Target, the CRISPR type III-B/RAMP module-associated protein Cmr5: MSKLAELFENEAIKDFGKALRRALRIGEDYSSLVELEYVESKEQFVEAIKRFLRRYETLAKKGYKGKPLTRPKETSLVELMRLVDEYGVKLVRSALISYTLVKGGEENE

Starting binder, a nanobody: QVQLVESGGGVVQTGDSLMLSCTVSGHPVEYLAIGWFRQTPRKQREFVAAISAFGIRTIYGNSVKGRFTVSRDNAKNMVYLRMNSLKPEDTAVYFCAVLLLINDGGVSPDDVAYWGQGTQVTVSS

The site was mostly helical, with a hydrophobic patch (target Val46, Leu53, Leu77 and Met81) bordered by charged residues (target Glu47, Lys50, Arg54, Glu57, Arg71 and Glu74). The binder's CDR1 and CDR2 covered the patch, while CDR3 lay along target Arg71 to Thr75. Numbering ran sequentially along each chain, without an antibody scheme.

Every structure and binding verdict here was computed, and none was measured. Each mutant was built from, and compared with, the incumbent, the best design up to that point.

## Mutant 1

If I had to sum up p.Ile56Ser in CDR2, the prediction was much worse. Ile56 had rested against target Leu53, Arg54 and Glu57, and with serine no reliable pose emerged. A small polar group probably could not cover that leucine and the neighbouring aliphatic stems. The change was dropped.

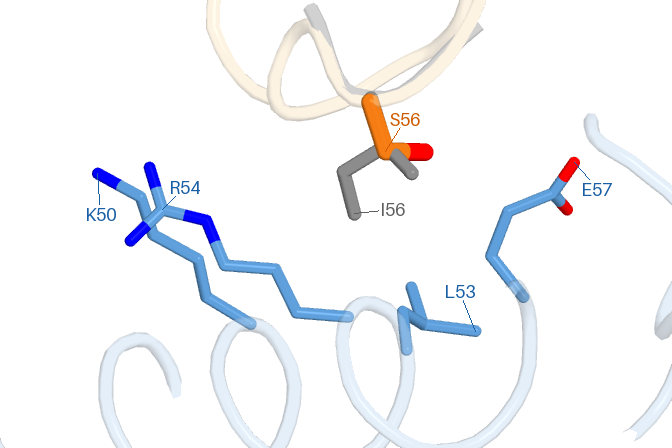
p.Ile56Ser overlaid on the earlier pose, with the old side chain gray, the new one orange, and target Lys50, Leu53, Arg54 and Glu57 blue. Only one of the repeated predictions is pictured each time, with dashes for its possible hydrogen bonds; some don't hold up in repeat predictions, and the text doesn't count them.

## Mutant 2

Carrying p.Ala33Gly in CDR1, the modelled complex appeared far more stable than the incumbent. Alanine had pressed against target Glu74, which glycine only grazed. Binder His27 gained contact with target Val78, and binder Leu101 with target Lys73, suggesting that removing the methyl let the loops settle closer. This became the incumbent.

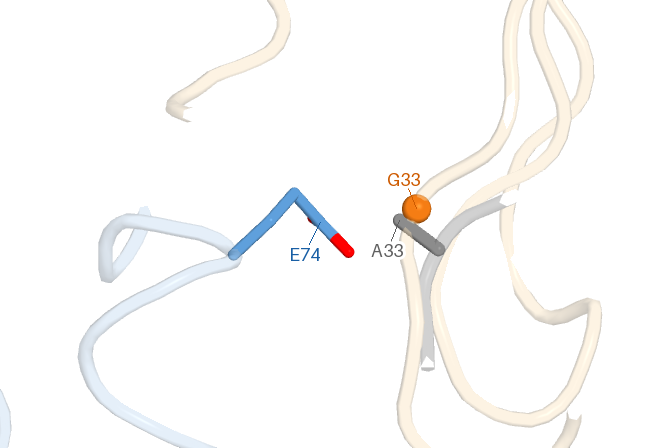
p.Ala33Gly beside target Glu74.

## Mutant 3

Predicted binding after p.Phe54Leu in CDR2 was weaker. The ring had spanned target Val46, Lys50, Leu53 and Leu77, whereas leucine reached only Lys50 and Leu77. Binder Ile56 also lost target Glu57, and binder Leu101 lost target Lys73. Thinner coverage of the hydrophobic patch was the likely cost, and the incumbent stood.

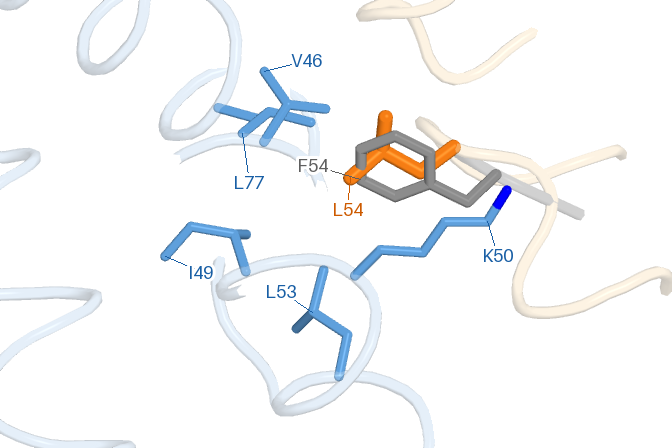
p.Phe54Leu among target Val46, Ile49, Lys50, Leu53 and Leu77.

## Mutant 4

When it came to p.Glu30Arg, p.Phe54Leu and p.Leu100Lys together, predicted binding got better. In CDR1, position 30 traded a salt bridge with target Lys50 for bridges with target Glu43 and Glu47. In CDR3, Lys100 kept leucine's backbone hydrogen bonds to target Glu74 and Thr75. Leu54 again covered less than phenylalanine, though binder Ala53 gained target Leu77.

Since leucine alone had hurt, the other changes presumably compensated, plausibly through the new charge pairing. All three were carried forward.

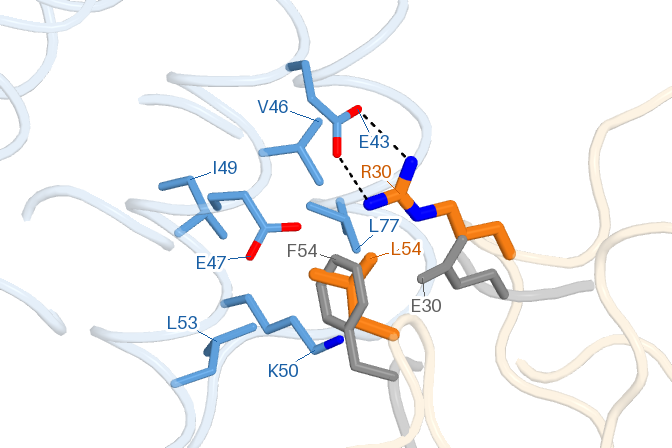
p.Phe54Leu and p.Glu30Arg with target Glu43, Val46, Glu47, Lys50, Leu53 and Leu77.

## Mutant 5

Summed up in a word, the prediction for p.Leu101Lys with p.Gly105Asp in CDR3 was better. Lysine lay against target Lys73 as leucine had, and position 105 had no lasting target contact before or after. The contacts did not explain the gain. Both changes entered the incumbent.

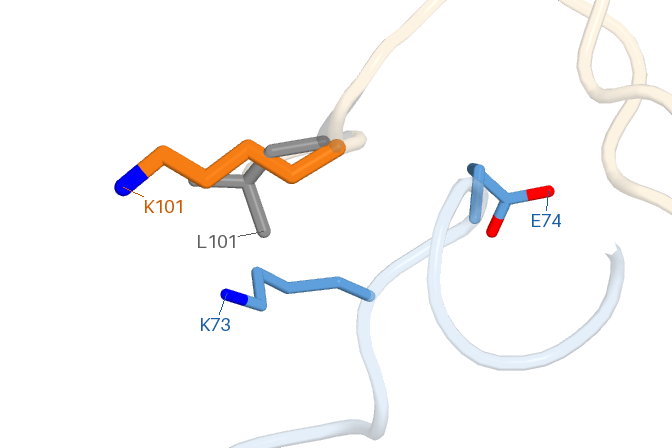
p.Leu101Lys near target Lys73 and Glu74.

## Mutant 6

With p.Gly55Ser, p.Lys101Asp and p.Asp104Glu, the computed complex appeared more stable than the incumbent. The longer Glu104 kept the salt bridge to target Arg71 and also reached target Pro68. Asp101 stayed against target Lys73, now with a complementary charge but no salt bridge. Position 55 in CDR2 still made no consistent contact. Either acid might have helped, and all three changes were kept.

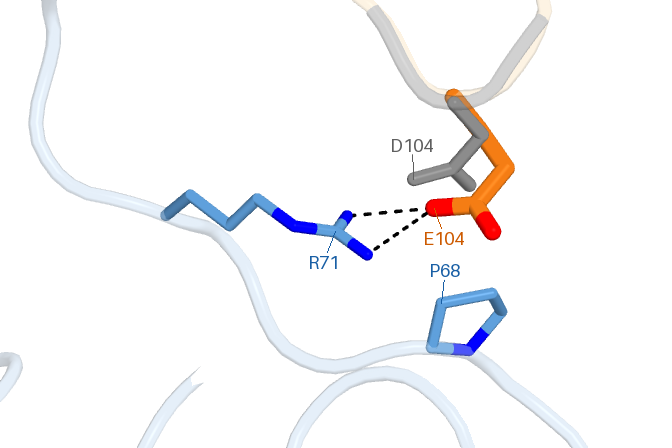
p.Asp104Glu with target Pro68 and Arg71.

## Mutant 7

Binding after p.Gly33Arg, p.Ile56Trp and p.Glu104Trp was predicted to be much weaker. Arg33 pressed on target Glu74, and Trp56 formed hydrogen bonds with target Arg54 and Glu74, but Trp104 gave up target Pro68 and the Arg71 salt bridge. The pose shifted, separating binder Arg30 from target Glu47 and binder Tyr31 from target Val46. The added bulk seemed to displace the binder, and the mutant was discarded.

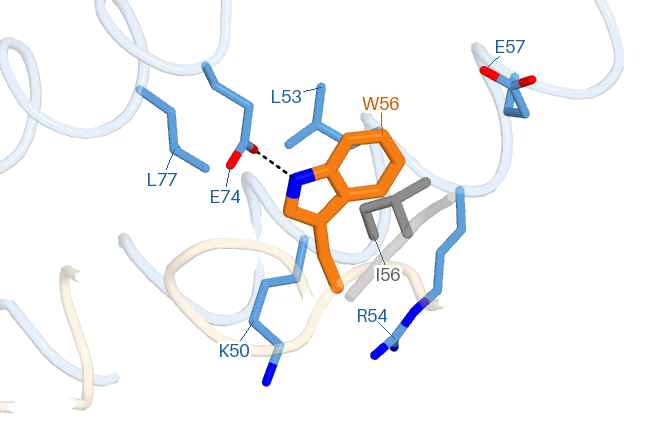
p.Ile56Trp with target Lys50, Leu53, Arg54, Glu57, Glu74 and Leu77.

## Mutant 8

As for p.Leu54Gly, predicted binding got much worse. Leucine had leaned on target Lys50 and Leu77, and without it the binder could not be placed with confidence. As with the earlier step down from phenylalanine, this suggested that the patch needed hydrophobic bulk here. Leu54 stayed.

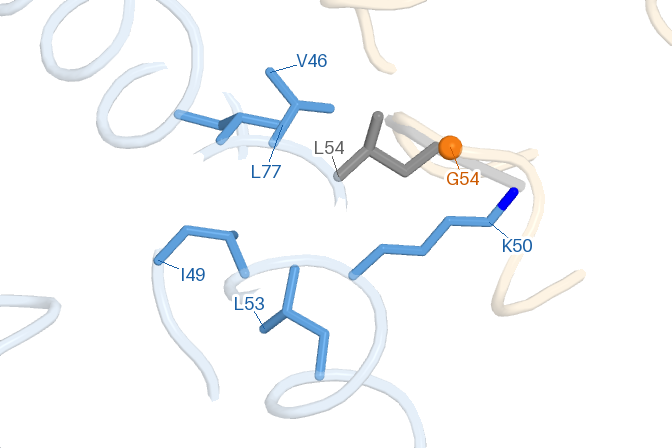
p.Leu54Gly overlaid on the earlier pose, with target Val46, Ile49, Lys50, Leu53 and Leu77.

## Mutant 9

My summary of the prediction for p.Leu54Gln, p.Arg57Thr and p.Asp101Glu was far worse. No dependable pose was found. Glutamine made a hydrophobic contact polar, threonine lacked the charge that had paired binder Arg57 in CDR2 with target Glu57, and glutamate lengthened the residue beside target Lys73. The blame could not be divided, and none was kept.

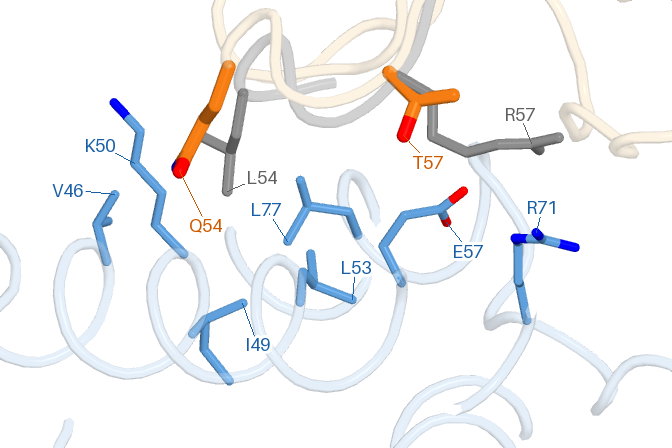
p.Leu54Gln and p.Arg57Thr overlaid on the earlier pose, with target Lys50, Leu53, Glu57, Arg71 and Leu77.

## Mutant 10

Carrying p.Tyr31Phe, p.Leu99Phe and p.Ile102His, the modelled complex appeared less stable than the incumbent. Phe31 preserved tyrosine's contacts with target Val46 and Met81. Phe99 moved against target Glu74, and His102 replaced isoleucine's packing there with a hydrogen bond. Binder Asp101 came unfavourably close to that same glutamate, while binder Ala53 lost target Leu77 and binder Glu104 lost target Pro68. CDR3 had perhaps been crowded, and the incumbent held.

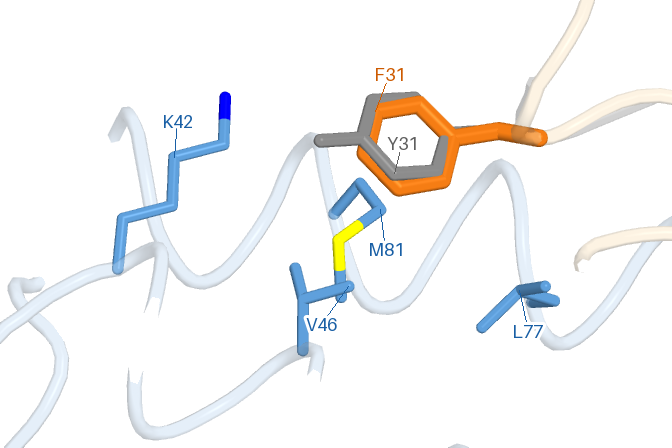
p.Tyr31Phe with target Lys42, Val46, Leu77 and Met81.

## Mutant 11

Predicted binding after p.Ser52Ala in CDR2 was about the same. Both small side chains only brushed target Glu74, so the hydroxyl apparently contributed little. Ser52 was retained.

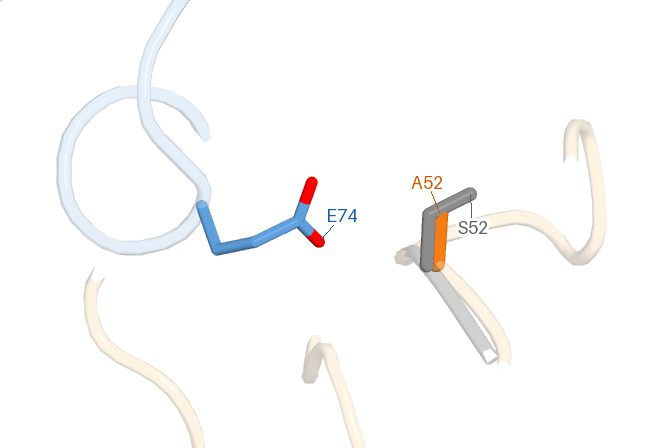
p.Ser52Ala beside target Glu74.

## Mutant 12

When it came to p.Gly33Arg, p.Ser52Gln and p.Glu104Arg, predicted binding got far worse. The model offered no trustworthy pose. Two larger side chains probably crowded target Glu74, while Arg104 put a positive charge where glutamate had paired with target Arg71. Either could have been enough, and the mutant was set aside.

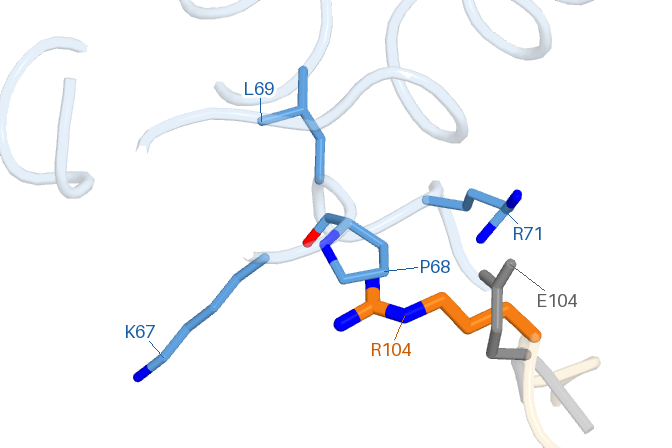
p.Glu104Arg overlaid on the earlier pose, with target Lys67, Pro68, Leu69 and Arg71.

## Mutant 13

Put briefly, the prediction for p.Ala53Leu, p.Leu54Ser and p.Leu99Phe was much worse. The binder's placement became uncertain. Ala53 had sat against target Leu77 with its backbone hydrogen-bonded to target Glu74, perhaps leaving no room for leucine. Serine removed hydrophobic bulk at position 54, and Phe99 added a ring near target Glu74. None went forward.

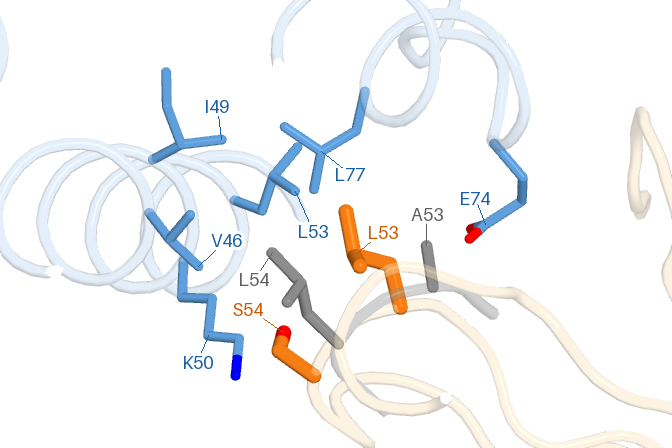
p.Ala53Leu and p.Leu54Ser with target Val46, Lys50, Leu53, Glu74 and Leu77.

## Mutant 14

With p.Arg30Trp, p.Leu32Phe and p.Asp101Glu, the computed complex appeared far less stable than the incumbent. Trp30 forfeited the salt bridge to target Glu47, and Glu101 only skimmed target Lys73. Phe32 gained a firmer contact with target Val78, but binder Tyr31 left target Val46, and binder Lys100 lost its backbone bond and packing with target Thr75. The new rings may have pushed the loops out of register. The incumbent remained.

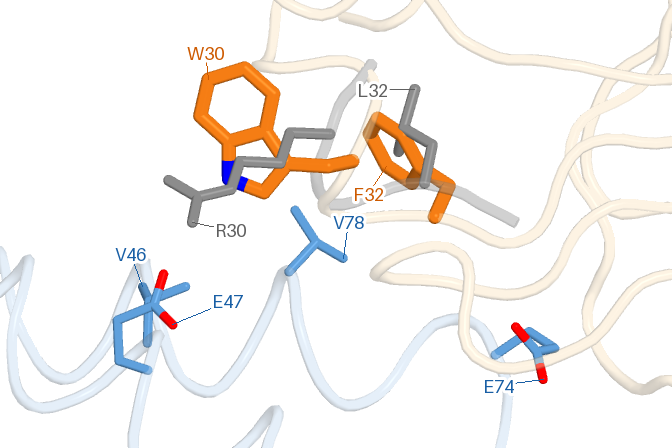
p.Arg30Trp and p.Leu32Phe with target Val46, Glu47, Glu74 and Val78.

## Mutant 15

Binding after p.Lys100Arg was predicted to be essentially unchanged. Arginine kept the backbone hydrogen bonds to target Glu74 and Thr75 and the packing against Thr75. Leucine had made these too, so the position seemed to work largely through its main chain. Lys100 stayed.

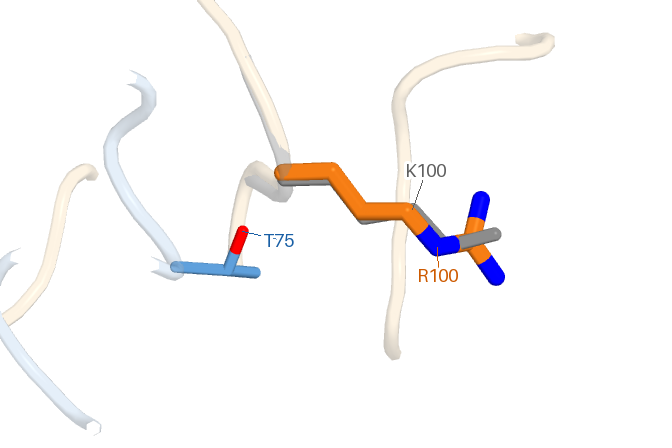
p.Lys100Arg beside target Thr75.

## Mutant 16

As for p.Leu99Phe alone, predicted binding got worse. Leucine had only grazed target Glu74 and Thr75, whereas the ring sat against Glu74. Binder Ile102 lost that glutamate, and binder Glu104 lost target Pro68. The extra bulk apparently nudged the rest of CDR3 away, which could also have accounted for mutant 10. The change was dropped.

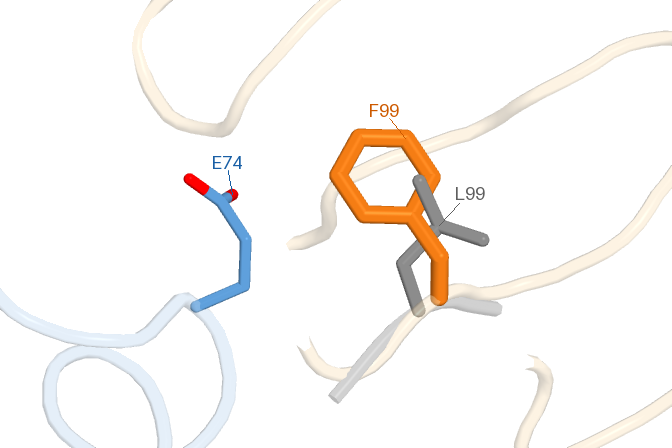
p.Leu99Phe beside target Glu74.

## Mutant 17

If I had to sum up p.Arg30Lys, p.Gly33Ser and p.Leu54Phe, the prediction was far worse. Phe54 recovered target Val46 and Leu53, but Lys30 failed to keep the salt bridge to target Glu47. Ser33 hydrogen-bonded to target Glu74, while binder Ala53 lost both its own bond to that residue and its contact with target Leu77. Binder Asp101 also left target Lys73. Because phenylalanine had earlier beaten leucine, the other two changes were the likelier causes. None was kept.

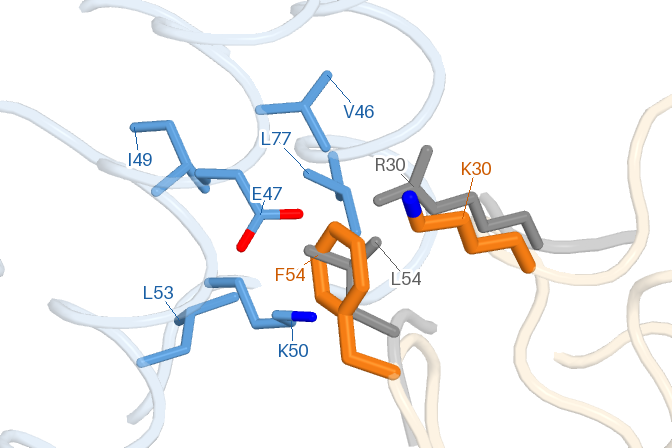
p.Leu54Phe and p.Arg30Lys with target Val46, Glu47, Lys50, Leu53 and Leu77.

## Mutant 18

Carrying p.Arg57Phe, p.Lys100Arg and p.Asp101Pro, the modelled complex appeared much less stable than the incumbent. No convincing pose formed. Arg100 had been neutral alone, so suspicion fell on Phe57, which could not form the salt bridge to target Glu57, and on Pro101, which might have distorted the backbone beside target Lys73. The mutant was discarded.

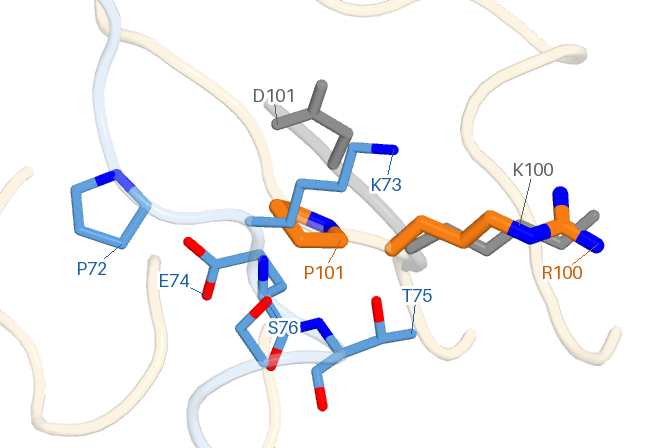
p.Asp101Pro and p.Lys100Arg overlaid on the earlier pose, with target Pro72, Lys73, Glu74, Thr75 and Ser76.

## Mutant 19

Predicted binding after p.Leu32Glu, p.Ile56Val and p.Ile102Trp was far weaker. The shorter Val56 kept target Leu53 and Arg54 but lost Lys50. Glu32, like leucine, only brushed target Glu74 and Val78, yet brought an acid near an acid. Trp102 and the backbone of binder Gly33 gained hydrogen bonds to target Glu74, which evidently did not compensate. The incumbent stood.

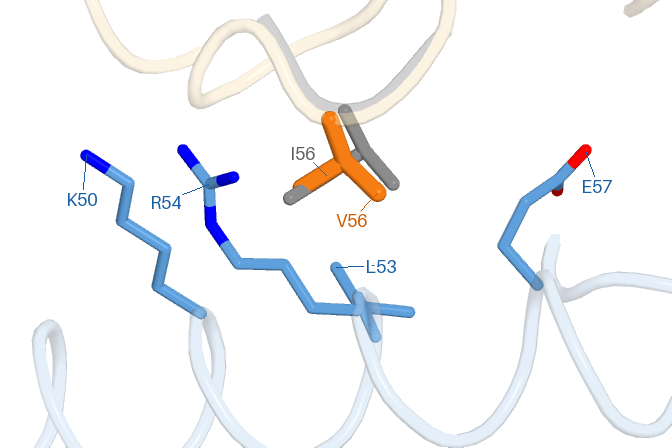
p.Ile56Val with target Lys50, Leu53, Arg54 and Glu57.

## What the predictions favoured

The best design overall was mutant 6: QVQLVESGGGVVQTGDSLMLSCTVSGHPVRYLGIGWFRQTPRKQREFVAAISALSIRTIYGNSVKGRFTVSRDNAKNMVYLRMNSLKPEDTAVYFCAVLKDINEDGVSPDDVAYWGQGTQVTVSS

It carried p.Glu30Arg, p.Ala33Gly, p.Phe54Leu, p.Gly55Ser, p.Leu100Lys, p.Leu101Asp, p.Asp104Glu and p.Gly105Asp. Its interface was modelled with confidence, and its predicted binding was far better than that of the starting design.

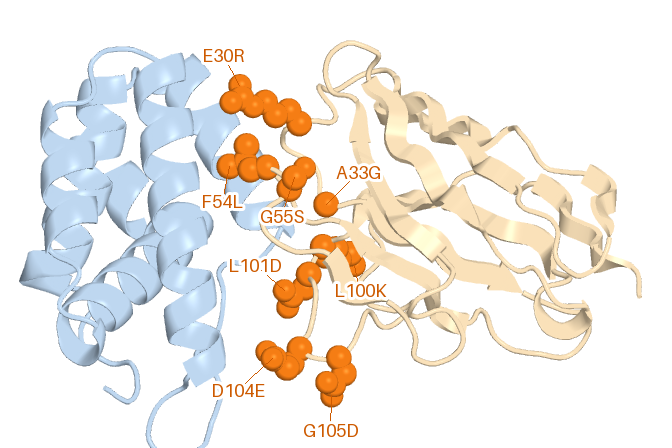
The whole final complex, with the target pale blue, the binder pale orange, and side chains that differ from the start as orange spheres.

The predictions favoured hydrophobic cover from binder Tyr31 over target Val46 and Met81, and from binder positions 54 and 56 over target Lys50, Leu53 and Leu77. Isoleucine suited position 56. Position 54 needed a substantial nonpolar side chain, and although leucine was carried forward, phenylalanine did better in the only direct comparison.

Around that patch, the favoured designs matched charges: binder Arg30 with target Glu47, binder Arg57 with target Glu57, and binder Glu104 with target Arg71. These positions were only changed alongside others, so their individual worth remained uncertain.

Near target Glu74 and Thr75, the models preferred a close backbone approach, with glycine at binder position 33, hydrogen bonds from the main chain of Ala53 and position 100, and light packing from Ile102. Position 100 accepted lysine or arginine, and position 52 serine or alanine. The things to avoid were small or polar residues at binder positions 54 and 56, broken charge pairs, and added bulk around target Glu74, even when it offered a new hydrogen bond.